# Fitting a helical minibinder to the loops of a Rieske protein

How do you hold on to a surface where greasy side chains sit right beside polar groups? That is the problem posed by this site on a Rieske (2Fe-2S) protein from an unclassified Chloroflexus. Built mostly of loops, it mixes aromatic and aliphatic residues with a histidine, an arginine and exposed backbone. A binder has to cover the oily parts without leaving the polar ones short of partners.

Target sequence: MRVKIGTSTDFPESTLVSVTGDGINILAVRINGSVYAVHALCPHLNLSLRNGTLEGHVITCPWHGSKFDIRTGKNLDWVQGIGGFKMPGWSRALIALGKEPTPLTTYPVSEENGQVFVELPKRPG

Starting design, an 84-residue minibinder: QSLRSIVKRYIRYVREGRSEEEVLKVLDDLIRLLREDGVEISERRKRLARNEMIKFYEKAMKEGEKSEEFLILSLDRVKVILIQ

Predicted complex (target, then binder):
Amino acid sequence: MRVKIGTSTDFPESTLVSVTGDGINILAVRINGSVYAVHALCPHLNLSLRNGTLEGHVITCPWHGSKFDIRTGKNLDWVQGIGGFKMPGWSRALIALGKEPTPLTTYPVSEENGQVFVELPKRPG
Amino acid sequence: QSLRSIVKRYIRYVREGRSEEEVLKVLDDLIRLLREDGVEISERRKRLARNEMIKFYEKAMKEGEKSEEFLILSLDRVKVILIQ
């Protein structure tokens, strides 16, 4: 299902933008001219990535420090600690709550005639 | 206010021996941050998280358990109660 999430000027370079499409929370960002879109919730505990930090194409979850390639969703680092405080490995297992490293969900983006669209899954039922 | 600043303040307050009342203000800030992220927090979970934080506070004051790692894990457990 194709959903308009804004105009080209709504997505400045290297700036995370929170939008909603068909009830789905989305983070979008322009990187080297191309817009990418991901589910705005970290797959660890479904807490928001909206206040995360972006360094190049790497988004860091502000809660537990998991890192993802925002272009592909690939998990680059899993659960590092809490609030930017790195924790020892034994305690990271406790913080992870048995959740395995999981990629961030991505959505295909198209940009046409100054408008930006995402491809979202159809609603069940 | 950021999760980092909340964690820093919790550690500082406990290590400074601030009152239970002052430390529980950190819980209020954590709840506010979670609610800003769209997390619904029932009164029951608030009460459970409060009670757990009081238990950790009493342990820190009576038994001296104030290491940075232990305090961070304590706050994480309080957070887990709020979101689960």
């Amino acid at each position: 299902m194709r959903v308009k999430i804004g105009t080209s000027t709504d997505f400045p370079e290297s700036t995370l933008v929170s939008v909603t499409g068909d009830g789905i929370n989305i983070l979008a960002v322009r990187i080297n001219g191309s817009v990418y879109a991901v589910h705005a919730l970290c797959p660890h505990l479904n807490l928001s990535l909206r206040n995360g930090t972006l360094e190049g194409h790497v988004i860091t979850c502000p809660w537990h420090g998991s890192k993802f390639d925002i272009r592909t969703g690939k998990n680059l680092d899993w659960v590092q600690g809490i609030g930017g405080f790195k924790m020892p490995g034994w305690s990271r297992a406790l913080i992870a709550l048995g959740k395995e490293p999981t990629p961030l969900t991505t959505y295909p983006v198209s940009e046409e005639n100054g408008q930006v669209f995402v491809e979202l899954p159809k609603r069940p039922g | 206010q950021s999760l980092r600043s909340i964690v820093k303040r919790y550690i500082r307050y406990v290590r400074e021996g601030r009152s239970e009342e002052e430390v529980l203000k950190v819980l209020d800030d954590l709840i506010r941050l979670l609610r800003e992220d769209g997390v619904e927090i029932s009164e029951r979970r608030k009460r459970l998280a409060r009670n757990e934080m009081i238990k950790f506070y009493e342990k820190a004051m009576k038994e001296g358990e104030k290491s940075e790692e232990f305090l961070i894990l304590s706050l994480d457990r309080v957070k887990v109660i709020l979101i689960q």

All structures and effects described here are model predictions, untested by experiment.

At the start, the binder's helix 1 lies against target F85, and helix 2 meets target W63 and R50. Helix 4 runs across the site, from target M87 and P88 to L45 and L47. Each trial mutates the best design so far and is compared with it.

## The loop around target F85

Trial 1 makes I72->L in binder helix 4, and the predicted effect is neutral. Leucine lies against target I82, F85 and M87, just as isoleucine does. Nearby contacts shift, with binder D76 gaining a hydrogen bond to target H64, but there is no net benefit and I72 stays.

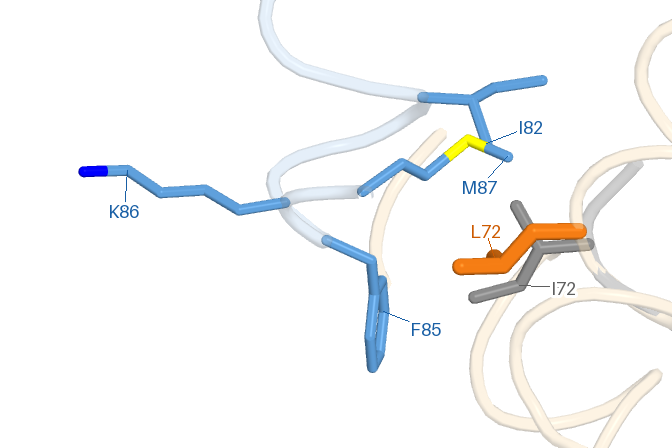
Binder I72->L beside target I82, F85 and M87, with the old side chain in gray, the new one in orange and target residues in blue. Only one of the repeated predictions is pictured each time, with dashes for its possible hydrogen bonds; the description keeps to bonds found in a majority of the models.

Trial 2, R4->I in helix 1, is strongly disfavored by the calculation. The arginine rests on target F85 and donates a hydrogen bond to the backbone of target G84. With isoleucine, the binder cannot be placed reliably. A plausible reason is that a short, branched hydrocarbon offers nothing to the loop's polar backbone.

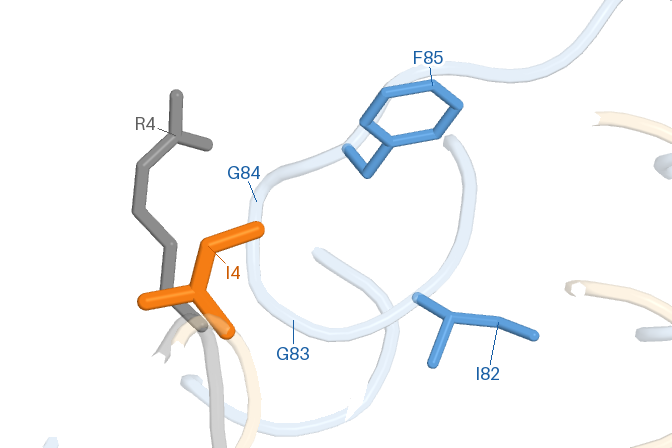
Binder R4->I near target G83, G84 and F85.

Trial 3 combines R4->Y/L73->R, and the result is far inferior by the score. Besides replacing the same arginine, it puts a charge where binder L73 nestles among target M87, W90, S91 and I95. That largely oily patch seems a poor home for arginine, but no dependable complex emerges, and either mutation could be responsible.

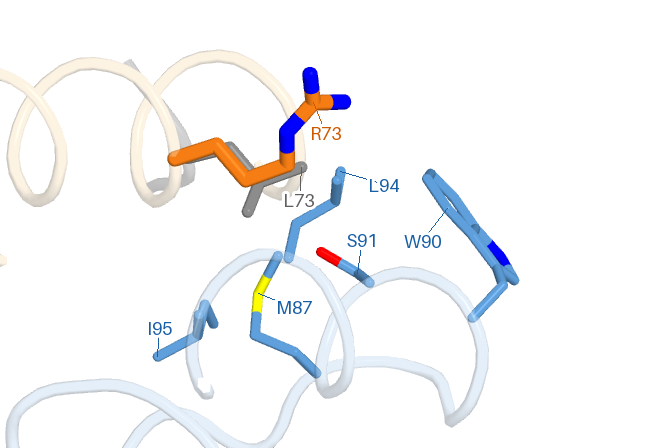
Binder L73->R among target M87, W90, S91, L94 and I95.

## Helix 4 along target L45, L47 and H64

In trial 4, I83->V is expected to reduce affinity sharply. Binder I83 reaches both L45 and L47 of the target, whereas valine only grazes L47. The side chains differ by a single carbon, which suggests that this end of the helix needs reach as well as hydrophobicity.

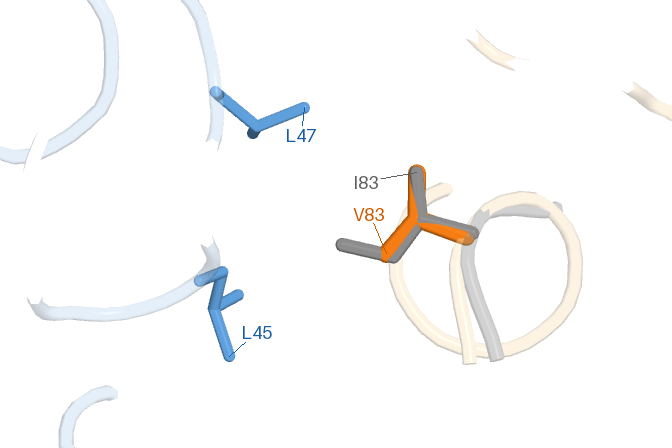
Binder I83->V next to target L45 and L47.

The predicted effect of trial 5, D76->Q, is negative. Glutamine keeps the aspartate's contacts with target I82 and I95 and adds a hydrogen bond to target H64, while binder K79 stops packing against that histidine. The longer side chain may crowd its neighbor, or the lost negative charge may matter. A new hydrogen bond does not guarantee a better design.

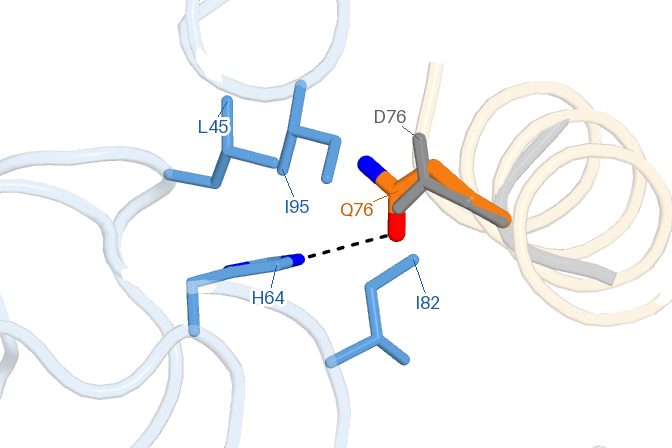
Binder D76->Q with target L45, H64, I82 and I95.

Trial 6 pairs E68->F/D76->I, which the calculation heavily disfavors. Before the change, binder E68 only brushes target F85, and D76 sits against target I82 and I95. Afterward there is no trustworthy arrangement to inspect. Isoleucine may suit those oily neighbors yet clash with the polar needs of target H64, although its effect cannot be separated from that of F68.

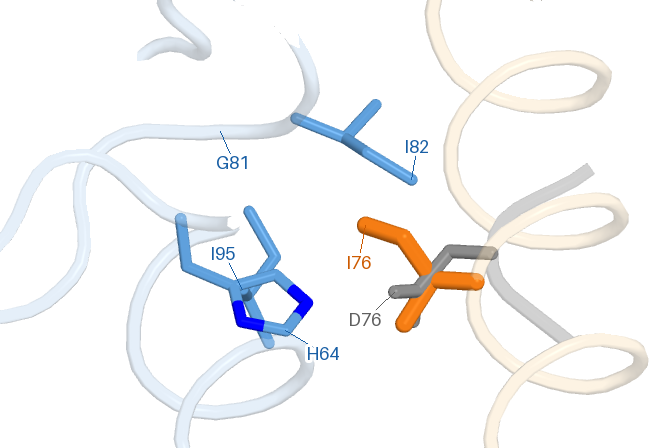
Binder D76->I near target H64, G81, I82 and I95.

Trial 7 introduces E52->A/K79->L and is expected to enhance affinity. Binder position 52, in helix 3, makes no lasting contact with the target as either residue. Binder K79 lies against target W63 and H64 and hydrogen-bonds to the histidine. Leucine keeps only the W63 contact, and binder D76 takes up a hydrogen bond to H64.

Elsewhere, binder V7 and L73 pick up target I82 and L94 respectively, while binder D37 loses its hydrogen bond to target W63. Leucine may cover the tryptophan without the cost of partly burying a charge, and alanine may steady its own helix. Neither mutation is tested alone, and both are carried forward in the new best design so far.

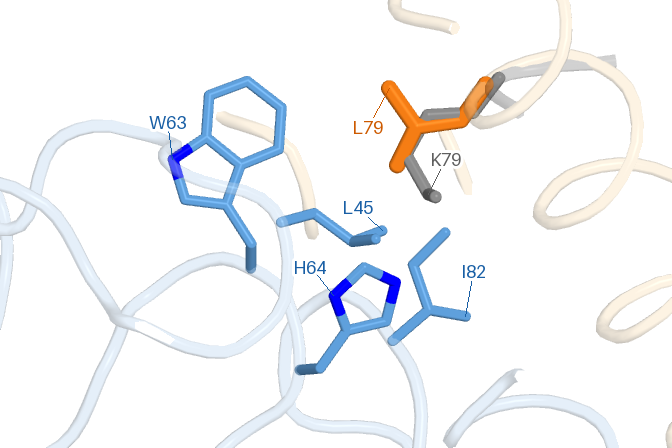
Binder K79->L beside target L45, W63, H64 and I82.

## Around target W63, F85 and H64

Trial 8, L33->K/E68->L, comes out about level by the score and is not kept. Binder K33 leans on target W63 as the leucine does, presumably through the hydrocarbon part of its side chain. Binder L68 only skims target F85 and K86, so the added hydrophobic surface finds little to cover.

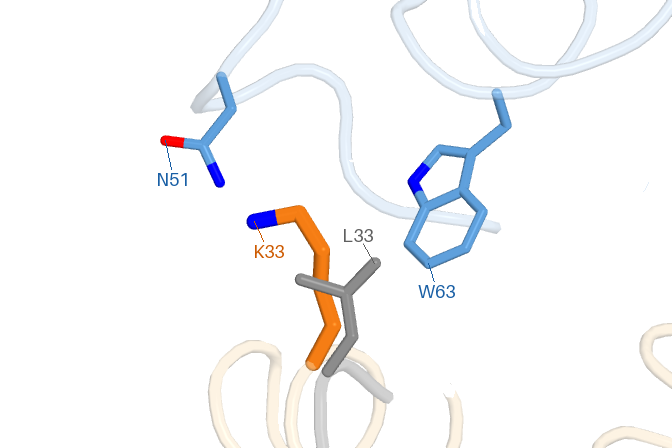
Binder L33->K near target N51 and W63.

With L33->I in trial 9, predicted affinity is essentially unchanged. Isoleucine also contacts target W63, and nothing else shifts. Position 33 seems to accept several side chains that can lay carbon against the ring. L33 remains.

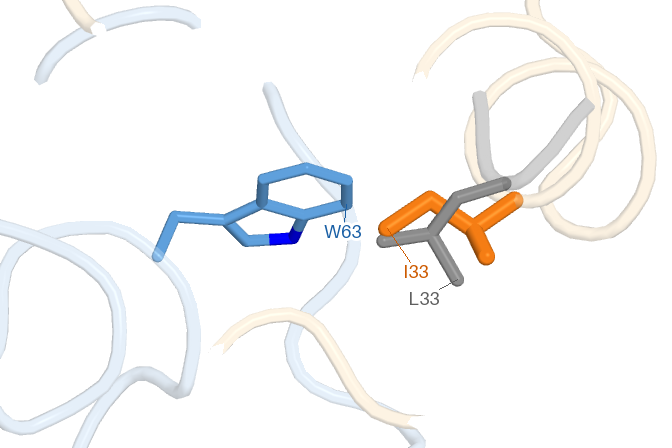
Binder L33->I next to target W63.

Trial 10 makes R4->H/Q84->E, and the calculation has no clear preference. In the best design so far, binder R4 touches target F85 but no longer shows its backbone hydrogen bond. Histidine keeps the F85 contact and bonds to the backbone of target G83, while binder residue 84 hardly reaches target L45 in either form. Set against trial 2, this hints that position 4 suits a side chain that can both pack and offer a polar group. Neither mutation is retained.

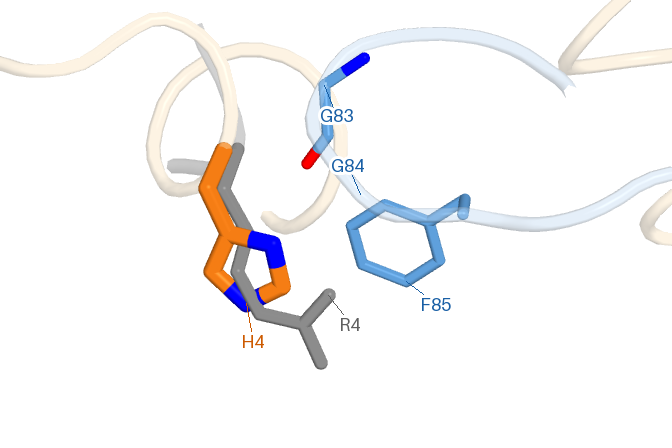
Binder R4->H beside target G83, G84 and F85.

Trial 11, D76->G, has a large negative predicted effect. The aspartate now hydrogen-bonds to target H64 as well as fitting against target I82 and I95. Glycine loses the bond and nearly all of that packing, and it also tends to destabilize helices. Together with the glutamine and isoleucine trials, this suggests a need for a short polar side chain that still fills the space.

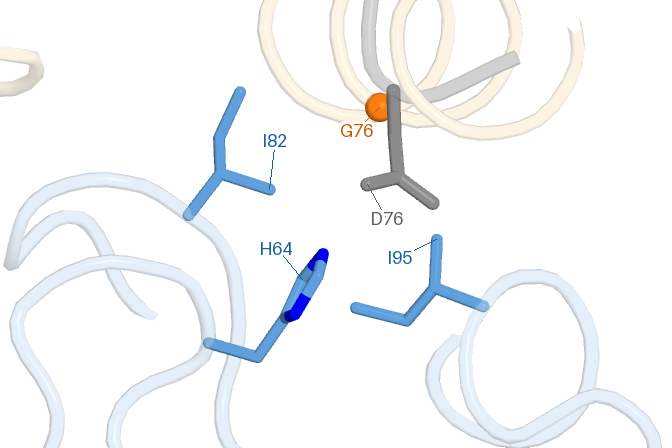
Binder D76->G with target H64, I82 and I95.

## The polar edge at target R50, and binder helix 3

In trial 12, D37->N in helix 2 is favored by the calculation. The aspartate touches target S48 and forms a salt bridge with target R50. Asparagine instead hydrogen-bonds to target N51 and settles against target W63. A neutral amide may sit more comfortably by the tryptophan, and an exposed salt bridge is often worth little. Binder V7, L73 and D76 lose some packing, yet this becomes the best design so far, and N37 is carried forward.

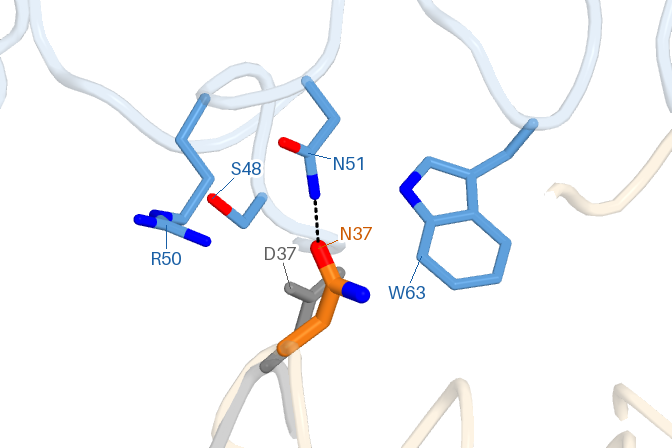
Binder D37->N among target S48, R50, N51 and W63.

Trial 13 tests K46->R in helix 3, with no appreciable predicted effect. Neither side chain holds a steady contact with the target, and the positive charge is conserved. K46 stays.

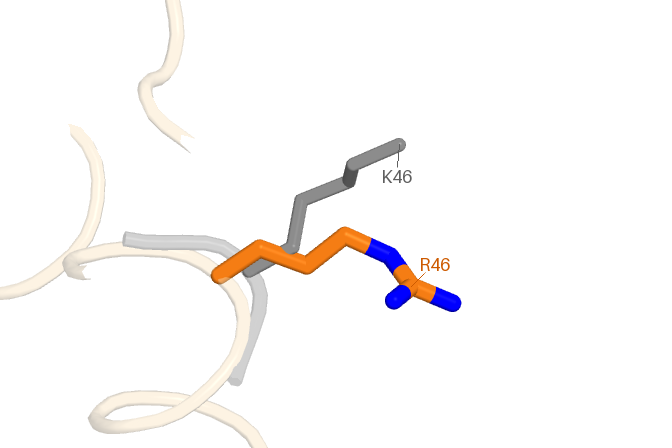
Binder K46->R, with no target residue close enough to be drawn.

## The patch at target I82, F85 and M87

Trial 14 makes I72->L on the current background, and the result is superior by the score. Both isomers contact target I82, F85 and M87. Around them, binder L73 trades target I95 for L94, binder D76 regains target I95, and binder E69 lets go of target M87.

The same mutation is neutral in trial 1, and the contacts do not clearly explain the difference. Its value apparently depends on the mutations adopted in between. L72 joins the best design so far.

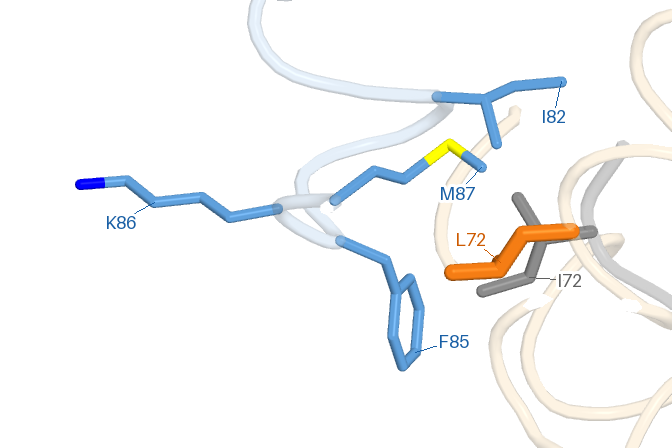
Binder I72->L against target I82, F85, K86 and M87.

Trial 15, K8->V in helix 1, is neither favored nor disfavored. Valine meets target F85 as lysine does, so the charge appears unimportant to this contact. The design keeps K8.

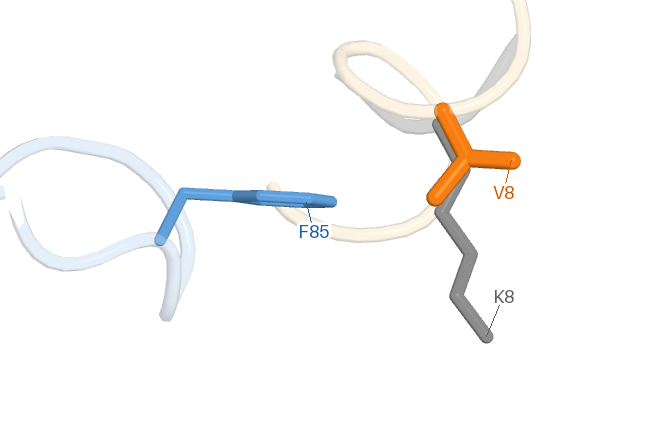
Binder K8->V beside target F85.

In trial 16, E68->Q is expected to leave affinity about where it is. Both residues make only glancing contact with target F85. As in trial 8, position 68 looks peripheral, and the mutation is not adopted.

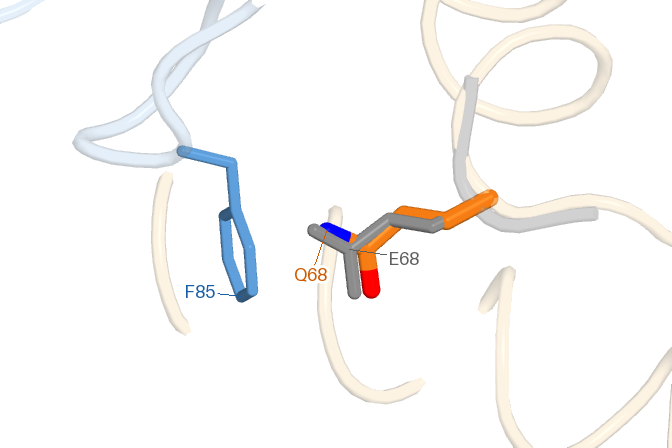
Binder E68->Q near target F85.

## The whole interface

The best design overall is the one from trial 14, carrying D37->N/E52->A/I72->L/K79->L. It is far superior to the starting design by the score, and its interface is modelled with confidence. In this model, binder N37 still touches target W63, although its hydrogen bond to target N51 does not persist. Binder R4 again bonds to the backbone of target G84.

Final sequence: QSLRSIVKRYIRYVREGRSEEEVLKVLDDLIRLLRENGVEISERRKRLARNAMIKFYEKAMKEGEKSEEFLLLSLDRVLVILIQ

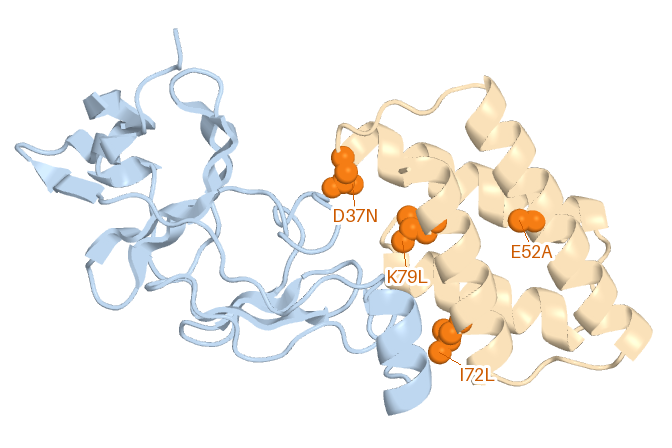
The final complex, with the target in pale blue, the binder in pale orange and the side chains that differ from the start as orange spheres.

The predictions favor a binder whose helix 4 presents a long hydrophobic face. L72 covers target I82, F85 and M87, and L73 meets target M87, W90 and L94. L79, introduced together with A52, lies on target W63, while V80 touches target L97. Position 83 appears to need the reach of isoleucine to span target L45 and L47. Within this oily face, aspartate is the preferred residue at 76, where it partners target H64.

On the flanks, the calculation prefers neutral asparagine to aspartate at binder position 37, beside target W63. At position 4 it accepts arginine or histidine, which can both touch target F85 and bond to the neighboring backbone. Binder positions 8, 33 and 46 tolerate the replacements tried, and 68 tolerates leucine or glutamine.

The predictions argue against shortening I83, replacing D76 with glycine or glutamine, and putting isoleucine at position 4. Arginine at 73 and isoleucine at 76 are also suspect, though each appears only alongside another mutation. Overall, they favor hydrophobic side chains long enough to reach the target's oily patches, with polar partners kept for its histidine and exposed backbone.